The target was an excisionase-family DNA binding domain from Enterocloster asparagiformis. Its site combined two helical stretches with the neighboring loops, and the binder was a 77-residue minibinder.

Target sequence: MTNTITALPGAMPPDVTGRNKLGNTAACTSRIGLTIDEAAEYTGIGRNTLRRLVGWGKIPVLRIGRKTIIRADVMDYFMQLNQGRDLLECEQVRAAD

Starting binder: SRAAREARIRRRKRPRFRRRLRFYLRMNGLPVDEEIIDRAVDRVLDEALAAGRLDDDDNDAGAMFQLRREYAALLAS

The two are predicted to dock like this:
């Protein structure tokens, strides 16, 4: 039932947005890039856990110099994919590739 | 005691849950309704504490998933 941020602007599913009104951005805000700190705020996953997951190659990132940027839609997909799994156990975690 | 522990967890988590839900809503262009935020946060805290699913740690991903769902349901009603 859940409408993902990556796919649709519009109707408001539990974990996806309808219309994006933040600063006149595009209809789908899930393409916004997040720093590691913002991704932790966005998802509730701890900052050190996120760094570990990125280091294990489980979360695709953009690197801009020393900056690591994770798209919000990737984070939403990662959370959905790994529901019920222990994110501290590398072998349980499915990569969001 | 259990009641004291739960009160401590609620006091610590409630402002964090409110802040993070608001951030999620703004990032996704959803209406930010403070009354609905409070109702969703309190409902999720009640349910998660009753089920023993909240600890003192900083990992709130499960609760955040439930907050998003609860907010959407309350907003639609």
């Amino acid at each position: 039932m859940t409408n993902t941020i990556t796919a649709l602007p519009g109707a408001m599913p539990p974990d996806v947005t309808g219309r994006n009104k933040l600063g006149n951005t595009a209809a789908c805000t899930s393409r916004i890039g997040l720093t590691i700190d913002e991704a932790a705020e966005y998802t509730g996953i701890g900052r050190n856990t996120l760094r570990r997951l990125v280091g294990w190659g489980k979360i695709p990132v953009l690197r801009i110099g020393r900056k690591t940027i994770i798209r919000a839609d990737v984070m939403d997909y990662f959370m959905q994919l790994n529901q019920g799994r222990d994110l501290l156990e590398c072998e349980q975690v499915r990569a969001a590739d | 005691s259990r009641a004291a522990r739960e009160a401590r967890i609620r006091r610590r988590k409630r402002p964090r849950f409110r802040r993070r839900l608001r951030f999620y809503l703004r990032m996704n262009g959803l209406p930010v309704d403070e009354e609905i935020i409070d109702r969703a946060v309190d409902r999720v805290l009640d349910e998660a504490l009753a089920a023993g699913r909240l600890d003192d740690d900083d990992n709130d991903a499960g609760a955040m998933f439930q907050l998003r769902r609860e907010y959407a349901a309350l907003l639609a009603s």

At the start, the binder's first helix lay against target Glu41 and Tyr42, while its third helix met target Thr43 to Ile45, Asp76, Met79 and Gln83. All structures and binding effects here were computed, so they are presumably sensible estimates, but none was measured.

The first candidate was Gly62Gln, at a third-helix position that had no stable contact with the target. With this replacement, the prediction was that the binder may well bind more avidly, and it became the working design. The binder moved, and the glutamine grazed target Asn82, Gln83, Gly84 and Arg85. Such light contacts explained little, though replacing a flexible glycine may have steadied the helix.

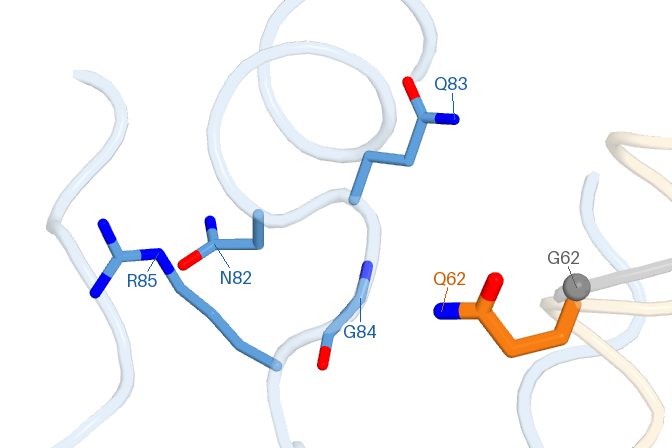
Gly62Gln is shown with the old residue in gray, the new one in orange, and target Asn82, Gln83, Gly84 and Arg85 in blue. Dashes in these pictures mark polar contacts in a single prediction; only those that persist from model to model count as bonds in the text.

Phe65Trp enlarged a third-helix ring that rested on target Gly10, Ala11, Met79 and Gln83. Binding was expected to increase relative to the working design, and the replacement was kept. Tryptophan retained those partners, reached target Gln80 and hydrogen-bonded to Gln83. The indole probably suited this partly polar patch by offering both a broader surface and a hydrogen-bond donor.

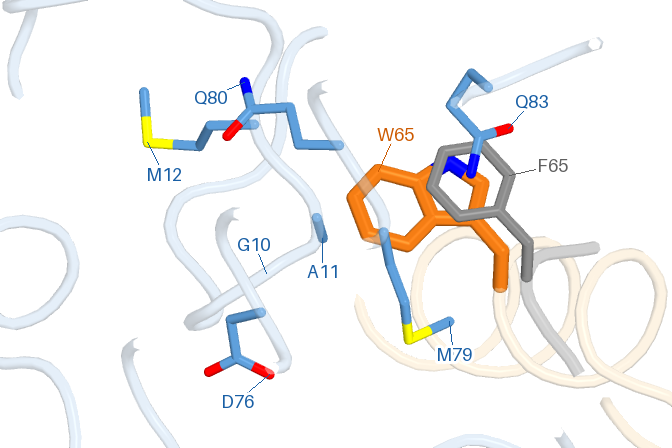
Phe65Trp is shown with target Gly10, Ala11, Met79, Gln80 and Gln83.

Met27Ile changed a first-helix residue lying against target Ile32 and Tyr42. After this replacement, the modelled binder likely bound tighter, and it was carried forward. Isoleucine touched the same pair, while binder Asn59 lost its hydrogen bonds to target Thr49 and the Gly46 backbone. The contacts did not explain the gain, although a less flexible hydrophobic side chain may have cost less to hold in place.

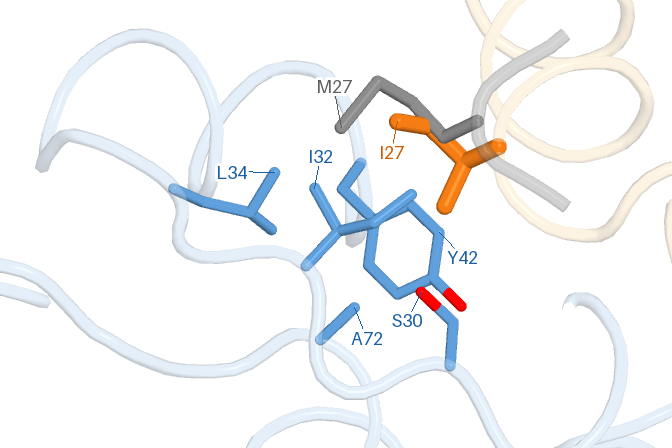
Met27Ile is shown with target Ser30, Ile32 and Tyr42.

Arg20Asn replaced a first-helix arginine that leaned on target Glu41 and formed a salt bridge with it. The predicted interaction was essentially undisturbed, and the working design kept its arginine. Asparagine still touched Glu41, without the charge pair. Binder Arg19 now packed against that glutamate, and binder Asp58 and Asn59 hydrogen-bonded to the target Gly46 backbone, which may have offset the loss.

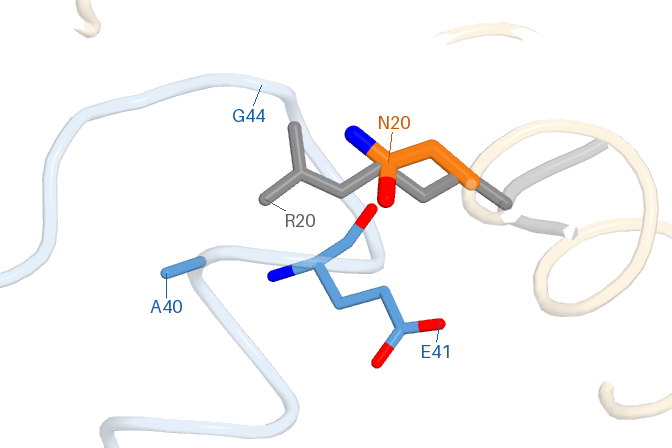
Arg20Asn is shown with target Ala40, Glu41 and Gly44.

Arg68Asn shortened a third-helix residue that lay against target Tyr42, hydrogen-bonded to its backbone and formed a salt bridge with target Asp76. With it, the binder was predicted to bind far less avidly, and the candidate was dropped. No reliable placement emerged, so new contacts could not be read. Asparagine presumably lacked the reach and charge to link those two parts of the site.

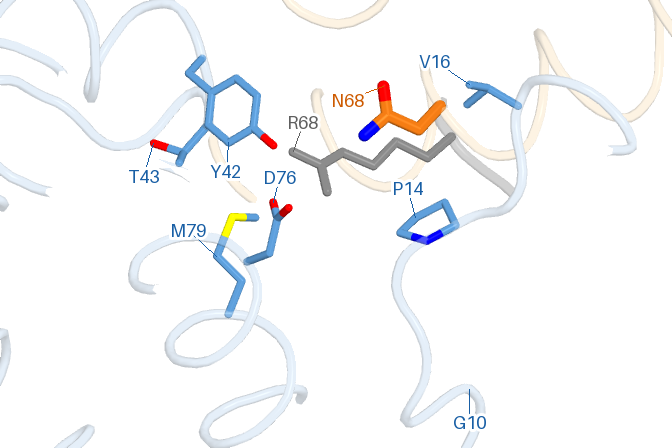
Arg68Asn is shown with target Tyr42, Asp76 and Met79.

The next candidate paired Arg20Asn with Tyr24Arg in the first helix. Binder Arg20 had been paired with target Glu41, while Tyr24 had touched target Leu8, Pro9 and Tyr42 and hydrogen-bonded to the Pro9 backbone. Binding was expected to fall far below that of the working design, so neither was adopted. The binder could not be placed with confidence. Since Arg20Asn alone had been tolerated, the cause could have been Tyr24Arg or the combination.

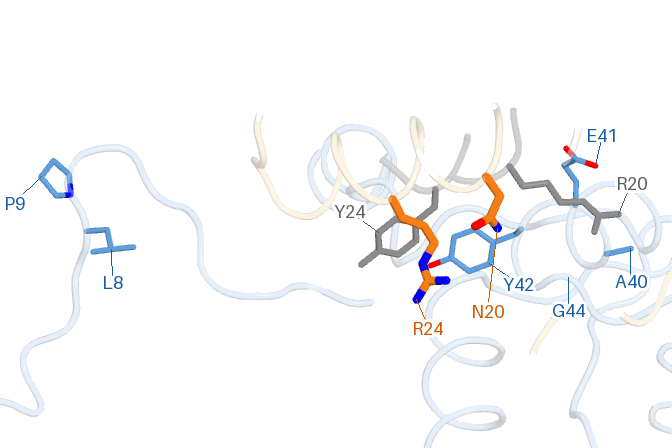
Arg20Asn and Tyr24Arg are shown with target Leu8, Pro9, Glu41 and Tyr42.

Trp65Asn removed the indole that covered target Gly10, Ala11, Met79, Gln80 and Gln83 and hydrogen-bonded to the last of these. Afterward, the modelled binder likely bound much more loosely, and tryptophan stayed. Asparagine only brushed Met79, the binder shifted, and binder Tyr24 lost its hydrogen bond to target Pro9 while Asn28 lost its packing there. A small polar group apparently could not replace the broad ring.

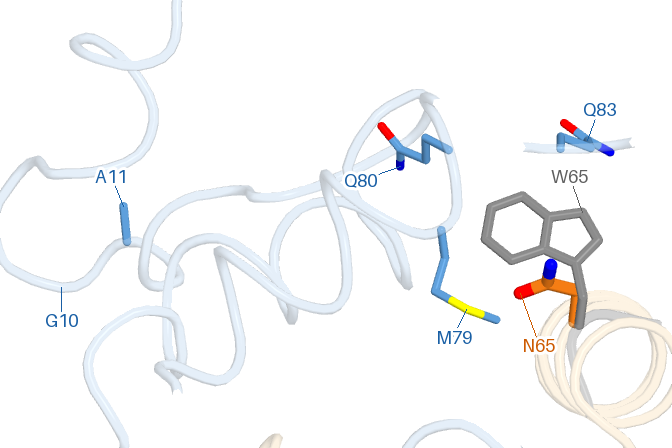
Trp65Asn is shown with target Met79, Gln80 and Gln83.

Glu6Gln and Tyr24Arg were then made together in the first helix. Binder Glu6 had no lasting target contact, whereas Tyr24 lay on target Leu8, Pro9 and Tyr42 and bonded to the Pro9 backbone. The predicted interaction was reinforced, and both entered the working design. Gln6 remained without a partner, but Arg24 packed against target Tyr42 and formed a salt bridge with Asp76. In the shifted complex, binder Trp65 also reached Asp76. Binder Asn28 and Leu30 left target Pro9 and Leu8, respectively, and Arg68 lost its hydrogen bond to the Tyr42 backbone.

The new charge pair was a plausible contributor, but neither replacement was tested alone. The contrast with the earlier pairing suggested that Arg24 depended on its surroundings, perhaps on keeping Arg20.

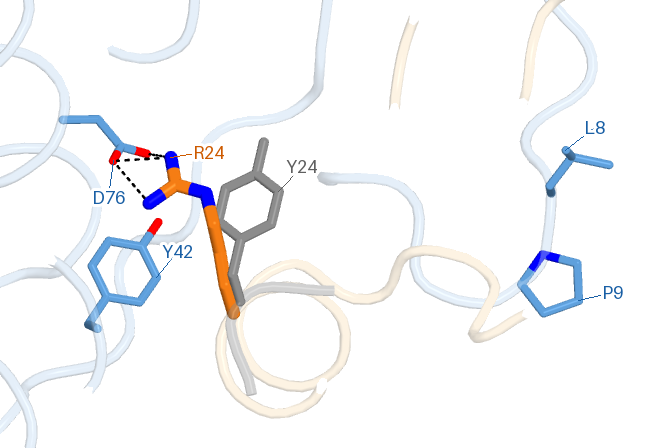
Tyr24Arg is shown with target Leu8, Pro9, Tyr42 and Asp76.

Arg19Tyr replaced the other first-helix arginine that formed a salt bridge with target Glu41. With tyrosine there, the binder was predicted to bind far less avidly, and Arg19 was retained. The ring made only glancing contact with Glu41, and the binder moved so that its Arg16 paired with the glutamate instead. The position of the positive charge therefore seemed to matter, since the substitute bridge did not make up the loss.

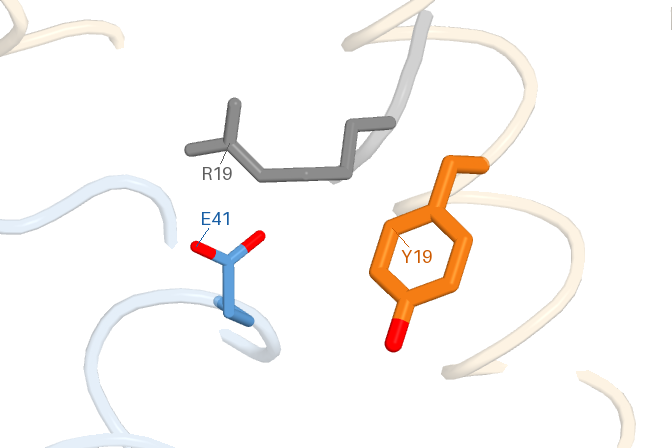
Arg19Tyr is shown with target Glu41.

Arg24Trp exchanged the arginine that lay on target Tyr42 and paired with Asp76 for a large aromatic residue. Binding was expected to decrease sharply, and the working design was unchanged. Tryptophan kept the Tyr42 contact but could not form the salt bridge. As the binder shifted, its Trp65 lost target Asp76 and Gln80, although Arg68 regained its bond to the Tyr42 backbone. In this design, charge at position 24 appeared more useful than bulk.

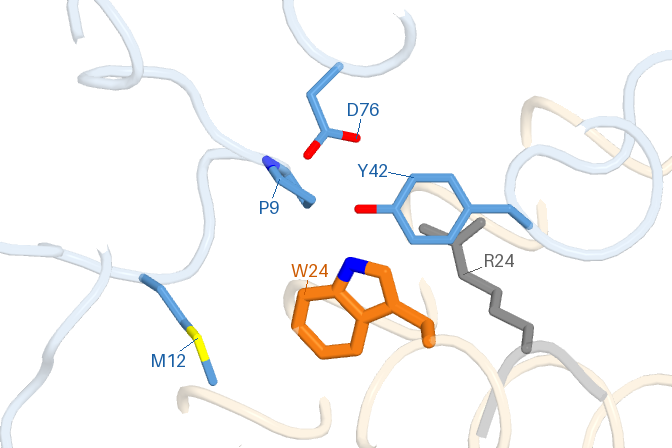
Arg24Trp is shown with target Pro9, Met12, Tyr42 and Asp76.

Ala61Phe enlarged a third-helix residue that touched target Ile45 and shared a backbone hydrogen bond with Gly44. After this replacement, the modelled binder likely bound about as before, so alanine stayed. Phenylalanine preserved both contacts and added target Met79, Asn82 and Leu87 from a shifted position. There seemed to be room for a ring, but the rearrangement may have cancelled any benefit from the extra packing.

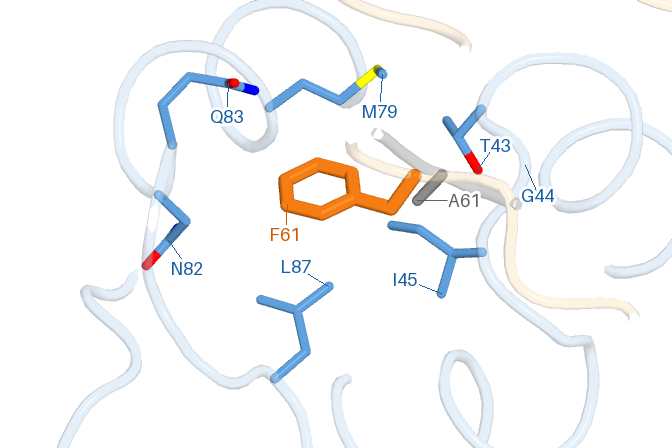
Ala61Phe is shown with target Gly44, Ile45, Met79, Asn82 and Leu87.

Phe23Leu trimmed a first-helix side chain spread over target Glu38, Glu41 and Tyr42. The replacement severely undermined the predicted interaction and was set aside. The binder moved, and leucine reached only Glu41. Hydrophobicity alone seemed insufficient where the flat ring had spanned a turn of the target helix.

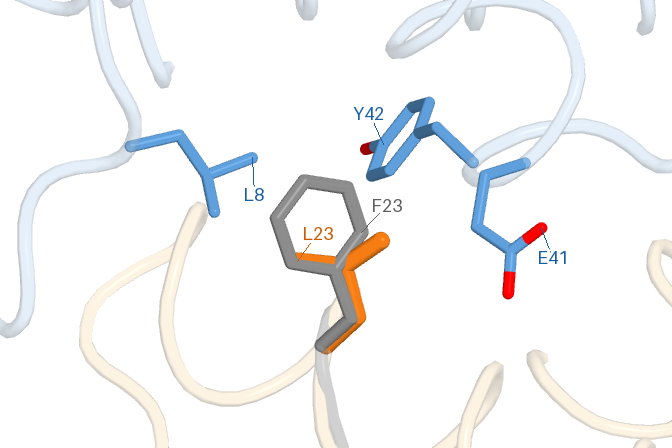
Phe23Leu is shown with target Leu8, Glu41 and Tyr42, with the old binder superimposed on the new pose.

Phe23Lys put a positive charge in place of the same ring, beside target Glu38, Glu41 and Tyr42. With lysine, the binder was predicted to bind far less avidly, and phenylalanine stayed. No trustworthy arrangement of the complex emerged. Despite the nearby glutamates, this result and the leucine result both suggested that the position depended on broad aromatic packing.

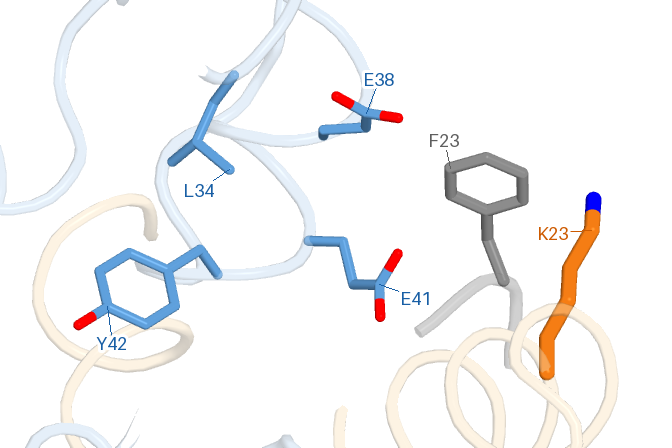
Phe23Lys is shown with target Leu34, Glu38, Glu41 and Tyr42.

Another candidate combined Arg24Tyr with Met64Phe. The arginine had engaged target Tyr42 and Asp76, and the third-helix methionine had rested on Thr43. Binding was expected to drop steeply relative to the working design, and neither replacement was kept. In the altered pose, Tyr24 touched target Pro9 and Tyr42, and Phe64 touched Tyr42 and Thr43. Binder Asn59 and Arg68 gained hydrogen bonds, but target Asp76 lost both the Arg24 salt bridge and its contact with Trp65. That loss echoed Arg24Trp and may have mattered, though the effect of Met64Phe could not be separated.

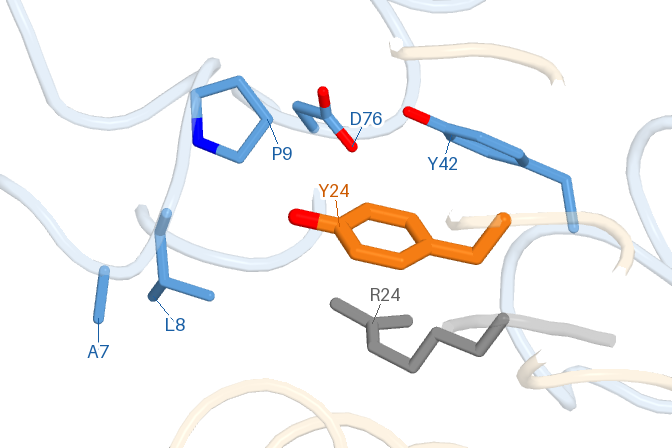
Arg24Tyr is shown with target Pro9, Tyr42 and Asp76.

Trp65Met put a flexible chain where the indole covered target Asp76, Met79, Gln80 and Gln83 and hydrogen-bonded to Gln83. Afterward, the modelled binder likely bound much more loosely, so tryptophan was retained. The binder shifted, and methionine touched only Met79 and Gln83, without the hydrogen bond. Like phenylalanine and asparagine, it probably lacked the indole's combination of breadth and hydrogen bonding.

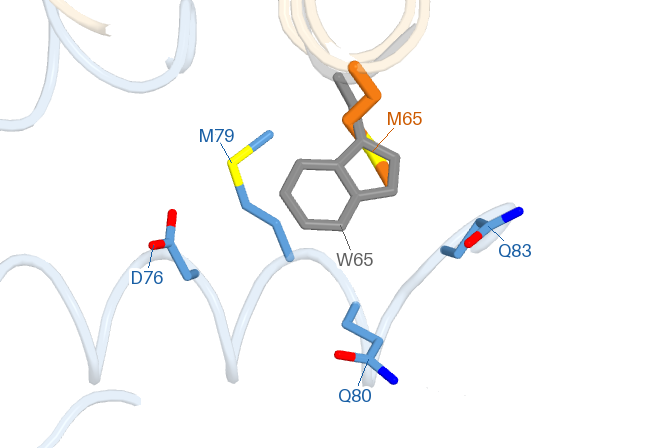
Trp65Met is shown with target Asp76, Met79, Gln80 and Gln83.

Asp58Gln changed a residue in the loop before the third helix that only skimmed target Gly44. The predicted interaction was greatly undermined, and aspartate stayed. The binder had no dependable placement, and so faint an original contact did not explain the loss. The aspartate may have helped shape the loop that presented the binder's backbone to Gly44.

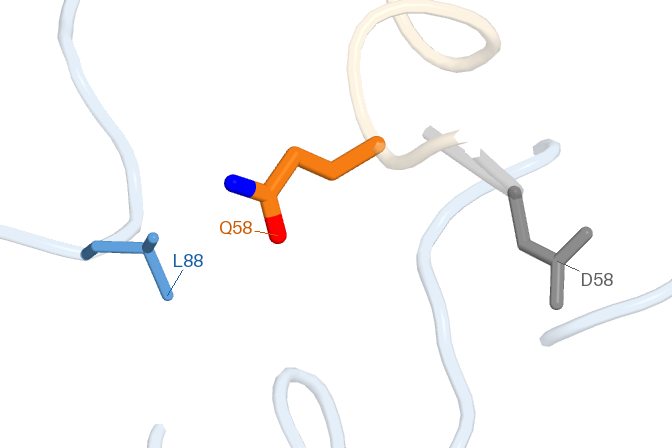
Asp58Gln is shown with target Leu88, with the variant superimposed on the earlier design's pose.

The best design overall carried Glu6Gln, Tyr24Arg, Met27Ile, Gly62Gln and Phe65Trp. It was predicted to bind far better than the starting binder, and its interface was modelled with confidence.

Final binder: SRAARQARIRRRKRPRFRRRLRFRLRINGLPVDEEIIDRAVDRVLDEALAAGRLDDDDNDAQAMWQLRREYAALLAS

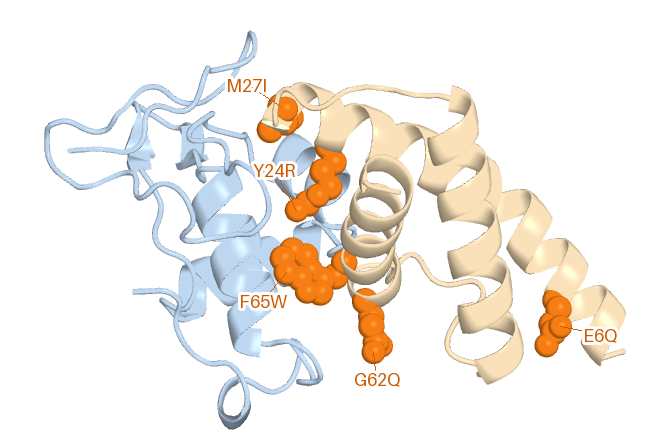
The final complex is shown with the target in pale blue, the binder in pale orange and the side chains that differ from the start as orange spheres.

Taken together, the predictions favored a first helix with arginines at 19 and 24, facing target Glu41 and Asp76, and phenylalanine at 23 across target Glu38, Glu41 and Tyr42. Isoleucine at 27 was preferred to methionine against target Ile32 and Tyr42. On the third helix, they favored tryptophan at 65 over target Asp76, Met79, Gln80 and Gln83, and glutamine over glycine at 62. Between these patches, binder Asp60 and Ala61 held target Gly44 through backbone hydrogen bonds.

The predictions also favored keeping binder Asp58 and Arg68, although neither was among the final design's main contacts and Arg68 was tested only before Arg24 arrived. Position 61 accepted a ring without benefit, and position 20 accepted asparagine alone but not in the pairing with Tyr24Arg. The changes to avoid were smaller or nonaromatic side chains at 23 and 65, and aromatic rings in place of the arginines at 19 and 24 once their salt bridges had formed.